# Minibinder replacements against a Corynebacterium copper chaperone

The target is a copper chaperone from Corynebacterium, or possibly one domain of it.

Target sequence: MDGGHVSESAGFHHIGRKRILSTKNYHVEGLTCANGVASVEDEIGIVAGTQGVDIDIETGRVTVTGEGFTDEEIIEAVANAGYKVSGR

Starting binder sequence: MLGRLWRQLMRLRRRLIRDPDDREARREFERIAREVEREIERLEREPLDRRERVLLENTRDTYRIVRRIVAQ

Every structure and binding outcome here is computed, and none has been measured.

## Trial 1

L55, in the binder's third helix, rests against the target's G45. What does L55W do?

Predicted affinity falls, and the variant has no reliable binding pose. The bulky indole may be hard to fit against the target helix. The starting binder remains the parent sequence.

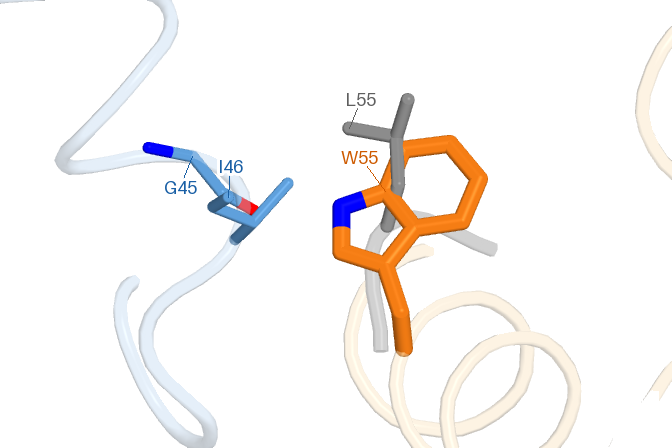
L55W overlaid on the parent's pose near G45 and I46, with the old side chain gray, the new one orange and target residues blue. Each close-up shows one of several predicted models, with close polar atoms joined by dashes; the text counts only contacts that most of the models share.

## Trial 2

T62, also in helix 3, hydrogen-bonds to the backbone of the target's Q51. How does T62V compare?

It is predicted to strengthen binding. Valine gives up the hydrogen bond and nestles against Q51, suggesting that a nonpolar group of threonine's size suits this spot. T62V joins the parent sequence.

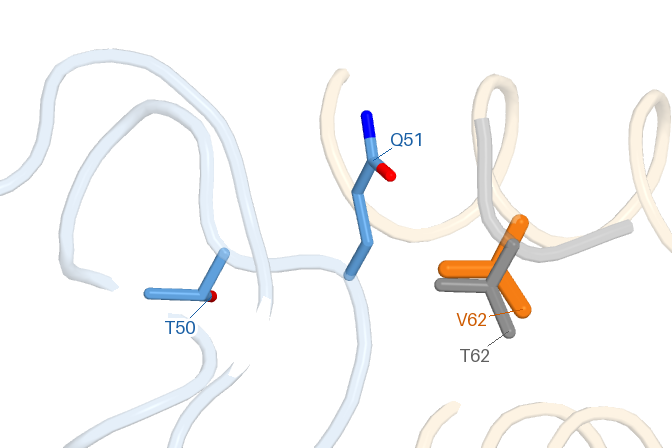
T62V beside the target's T50 and Q51.

## Trial 3

What happens when L55, lying against the target's G45, takes a charge through L55E?

Predicted affinity falls sharply, and no dependable pose emerges. Glycine offers no side chain to pair with a carboxylate, so shielding that charge from water is probably costly. L55 stays.

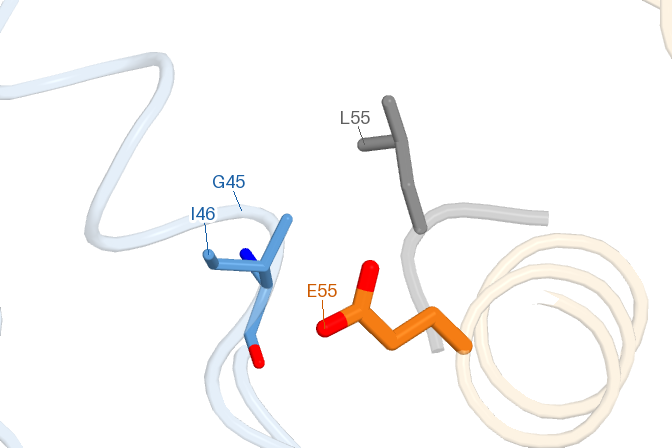
L55E overlaid on the parent's pose near the target's G45 and I46.

## Trial 4

W6, in the binder's first helix, touches the target's G45 and T50 and hydrogen-bonds to its E41 backbone. What follows from W6H?

The replacement is predicted to weaken binding. Histidine reaches only G45 and the pose shifts, separating the binder's R7, M10 and R51 from the target's A38, E41 and I46, respectively. The smaller ring probably anchors the helix less well, and W6 is retained.

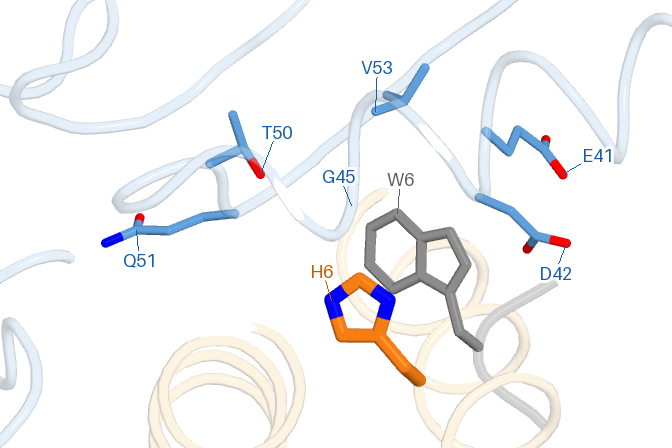
W6H with the target's E41, G45, T50 and nearby residues.

## Trial 5

M10, in helix 1, lies against the target's E41, G52 and V53. What is the effect of M10W?

Predicted affinity rises. W10 covers the target's Q51, G52 and T65 and hydrogen-bonds to D54. The binder's W6 gains contact with G52 and V53, trading its backbone hydrogen bond from E41 to T50, while the binder's R7 leaves A38 and R11 loses a salt bridge to E41. A flat indole likely suits the strand surface that G52 leaves open. M10W is carried forward.

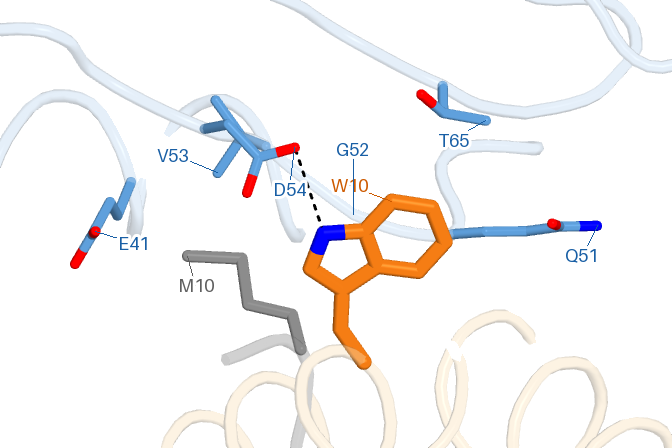
M10W with the target's E41, Q51 to D54, and T65.

## Trial 6

In the current parent sequence, R13 of helix 1 only grazes the target's L21. What does R13Q change?

Predicted affinity rises sharply. Q13 hydrogen-bonds to the target's Q51, so the shorter, neutral amide seems better placed to find a partner than arginine was. The parent sequence now carries M10W+R13Q+T62V.

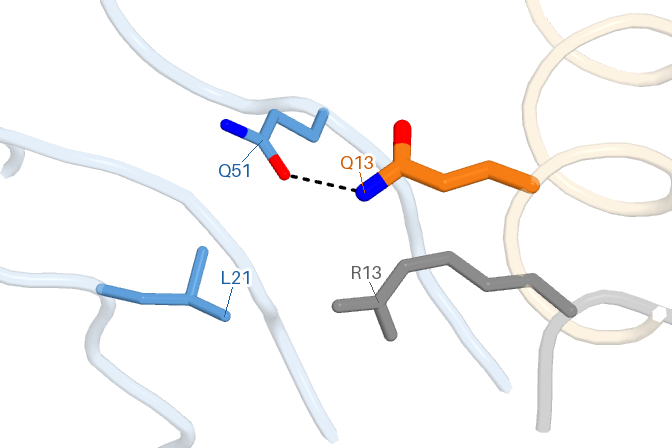
R13Q near the target's L21 and Q51.

## Trial 7

R51, in the binder's helix 3, leans on the target's I46. What comes of reversing its charge with R51D?

Predicted affinity is about unchanged. D51 still touches I46, and the binder's L55 gains contact with G45. Charge seems to matter little beside this nonpolar partner. The parent sequence keeps R51.

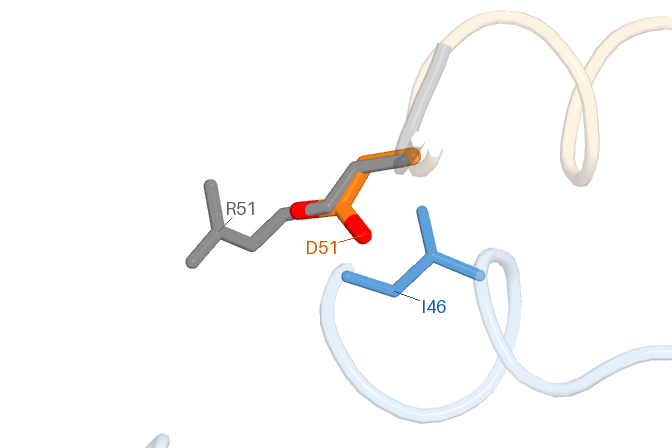
R51D beside the target's I46.

## Trial 8

R68, in helix 3, sits close to another positive charge, the target's R19. How does R68S fare?

Predicted binding holds roughly level. Serine makes no lasting contact with the target. Any repulsion was probably mild, perhaps screened by water, and the replacement is not adopted.

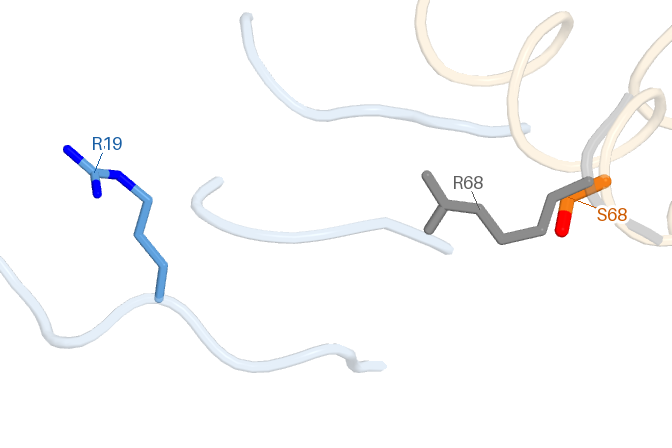
R68S near the target's R19.

## Trial 9

R14, in helix 1, lies along the target's D54 and forms a salt bridge with it. What does R14G do?

It is predicted to weaken binding greatly, leaving no trustworthy pose. Losing the charge pair is a likely cause, and glycine may also loosen the helix. R14 stays.

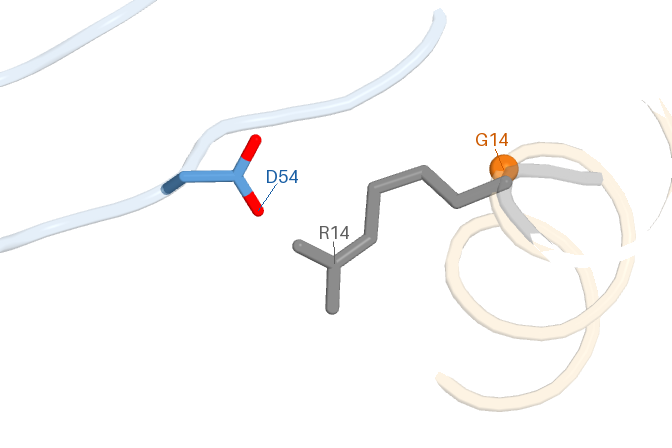
R14G overlaid on the parent's pose at the target's D54.

## Trial 10

W6 now touches the target's I44, G45 and T50 through V53, and hydrogen-bonds to the backbone of T50 and Q51. How does W6L compare?

Predicted affinity falls steeply. Leucine contacts only G45, and the binder's W10 moves toward E41, G45 and V53, abandoning Q51, T65 and its bond to D54. Since histidine also did worse, the site seems to need indole's breadth, probably together with its NH. W6 is kept.

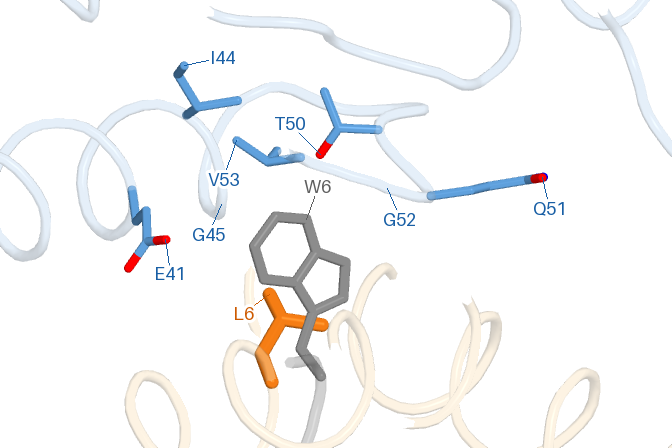
W6L with the target's E41, I44, G45 and T50 to V53.

## Trial 11

I65, in the binder's helix 3, just brushes the target's Q51. What results from I65Q?

A large fall in affinity is predicted. Glutamine brushes Q51 just as lightly, so the contacts do not explain the result. The parent sequence keeps I65.

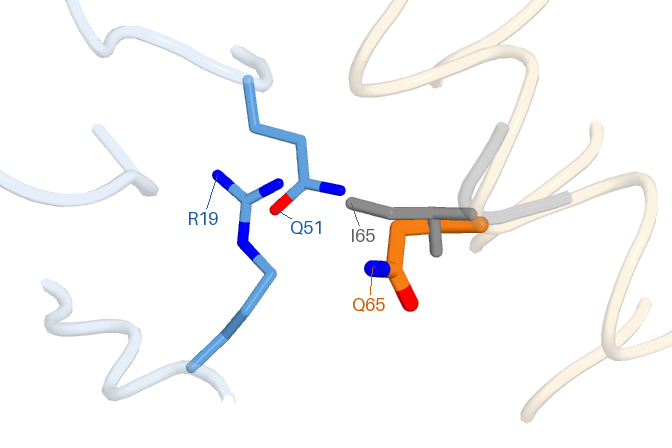
I65Q near the target's R19 and Q51.

## Trial 12

W10 covers the target's Q51, G52, D54 and T65 and hydrogen-bonds to D54. What happens with W10R?

This is predicted to weaken binding severely, and no convincing pose is found. Arginine could in principle pair with D54, but the surface over G52 apparently prefers a largely nonpolar cover, which methionine and tryptophan both supply. W10 remains.

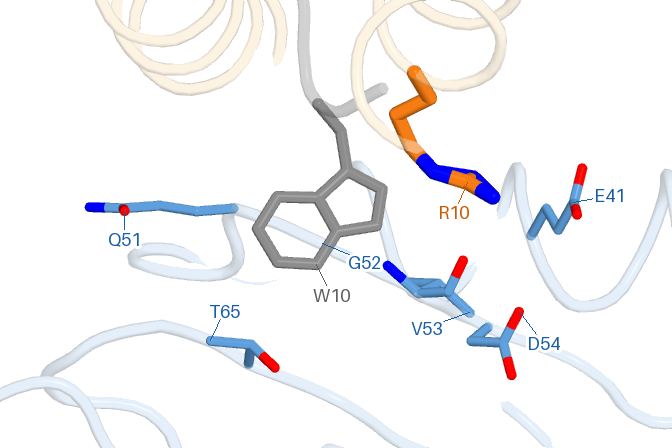
W10R overlaid near the target's E41, Q51 to D54, and T65.

## Trial 13

I65 makes only glancing contact with the target's Q51. How does I65N fare?

Predicted affinity falls a long way, even though N65 gains a hydrogen bond to Q51. With both amides doing poorly, isoleucine's nonpolar bulk may matter, perhaps by supporting the binder's own fold. I65 stays.

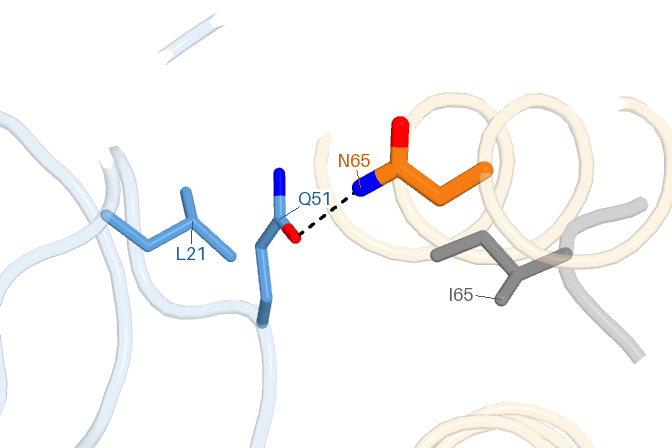
I65N near the target's L21 and Q51.

## Trial 14

V62 sits against the target's Q51. What is the effect of V62L?

It is predicted to weaken binding substantially. Leucine still touches Q51, but the binder's W6 loses its hydrogen bond to the T50 backbone and Q13 loses its bond to Q51. The longer side chain probably crowds a space sized for valine or threonine. V62 is retained.

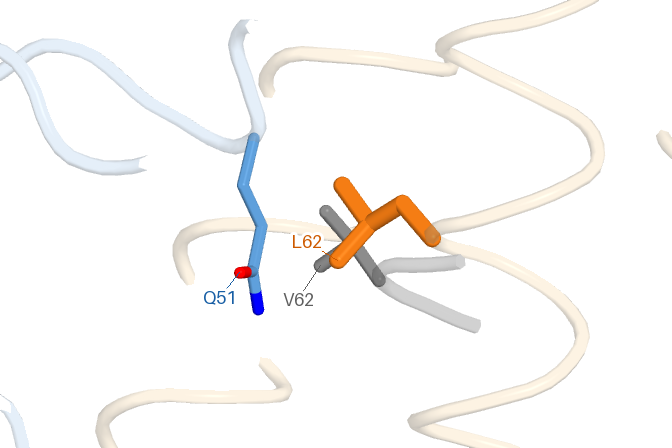
V62L beside the target's Q51.

## Trial 15

R14 contacts the target's D54 and pairs with its charge. What follows from R14L?

Predicted affinity falls heavily, with no reliable pose. Leucine favors helices yet fares poorly as glycine did, which points to the missing salt bridge as the shared cause. R14 is kept.

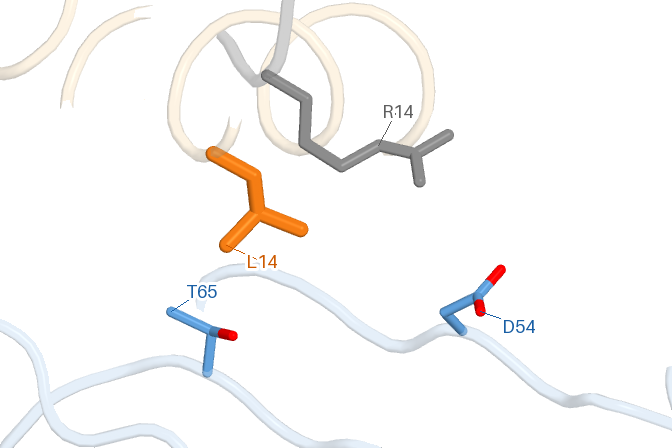
R14L near the target's D54 and T65.

## Trial 16

R7, in helix 1, forms a salt bridge with the target's E41. What does R7I do?

Predicted affinity falls. I7 touches E41 and the binder's R11 takes over the salt bridge, but W6 loses its hydrogen bonds to the backbone of T50 and Q51. R7 may help hold W6 in position, and it stays.

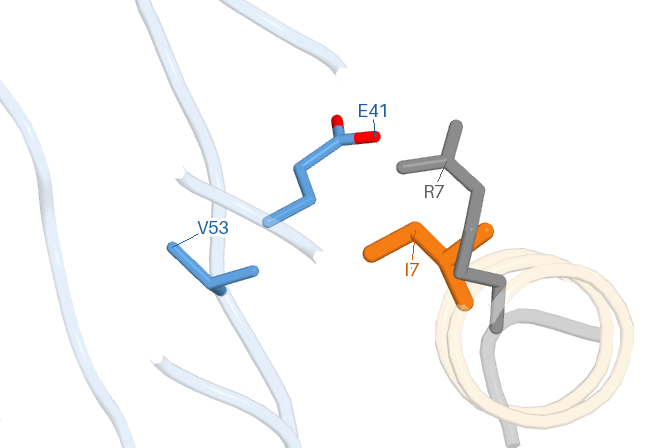
R7I near the target's E41 and V53.

## Trial 17

L55 now only skims the target's G45 and I46. How does L55Y compare?

The replacement is predicted to weaken binding considerably, although tyrosine presses more closely against both residues. The contacts alone do not explain this, but with tryptophan and glutamate also doing worse, a modest aliphatic side chain seems to fit best. L55 remains.

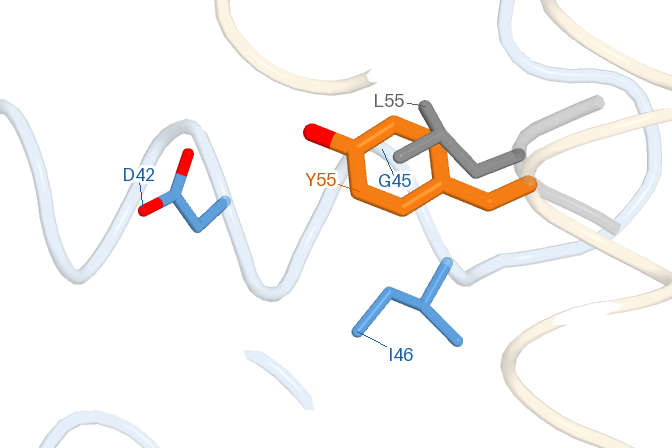
L55Y near the target's D42, G45 and I46.

## What the predictions favor

The best design is M10W+R13Q+T62V, with a confidently modelled interface and far higher predicted affinity than the starting binder.

Final binder sequence: MLGRLWRQLWRLQRRLIRDPDDREARREFERIAREVEREIERLEREPLDRRERVLLENTRDVYRIVRRIVAQ

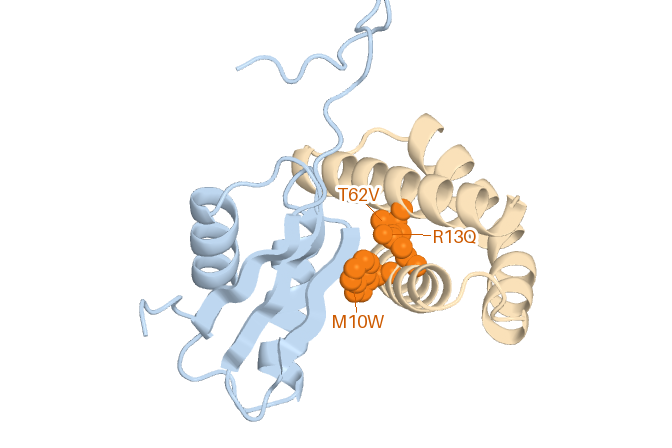
The final complex, with the target pale blue, the binder pale orange and the side chains that differ from the start as orange spheres.

The predictions favor covering the target's surface from I44 to D54 with the binder's first and third helices. Helix 1 does best with tryptophans at 6 and 10 around the target's G52, glutamine at 13 bonding to Q51, and arginines at 7 and 14 pairing with E41 and D54.

In helix 3, the models prefer a compact valine at 62, leucine at 55 and isoleucine at 65. The binder's V54 contacts the target's I46 to A48, and N58 hydrogen-bonds to T50 and the backbone of G45, V47 and G49, though neither binder position was varied. Binder positions 51 and 68 tolerate the charge changes tried.

The predictions argue against smaller side chains at binder position 6, arginine at 10, loss of charge at 7 or 14, aromatic or acidic residues at 55, extra length at 62, and amides at 65.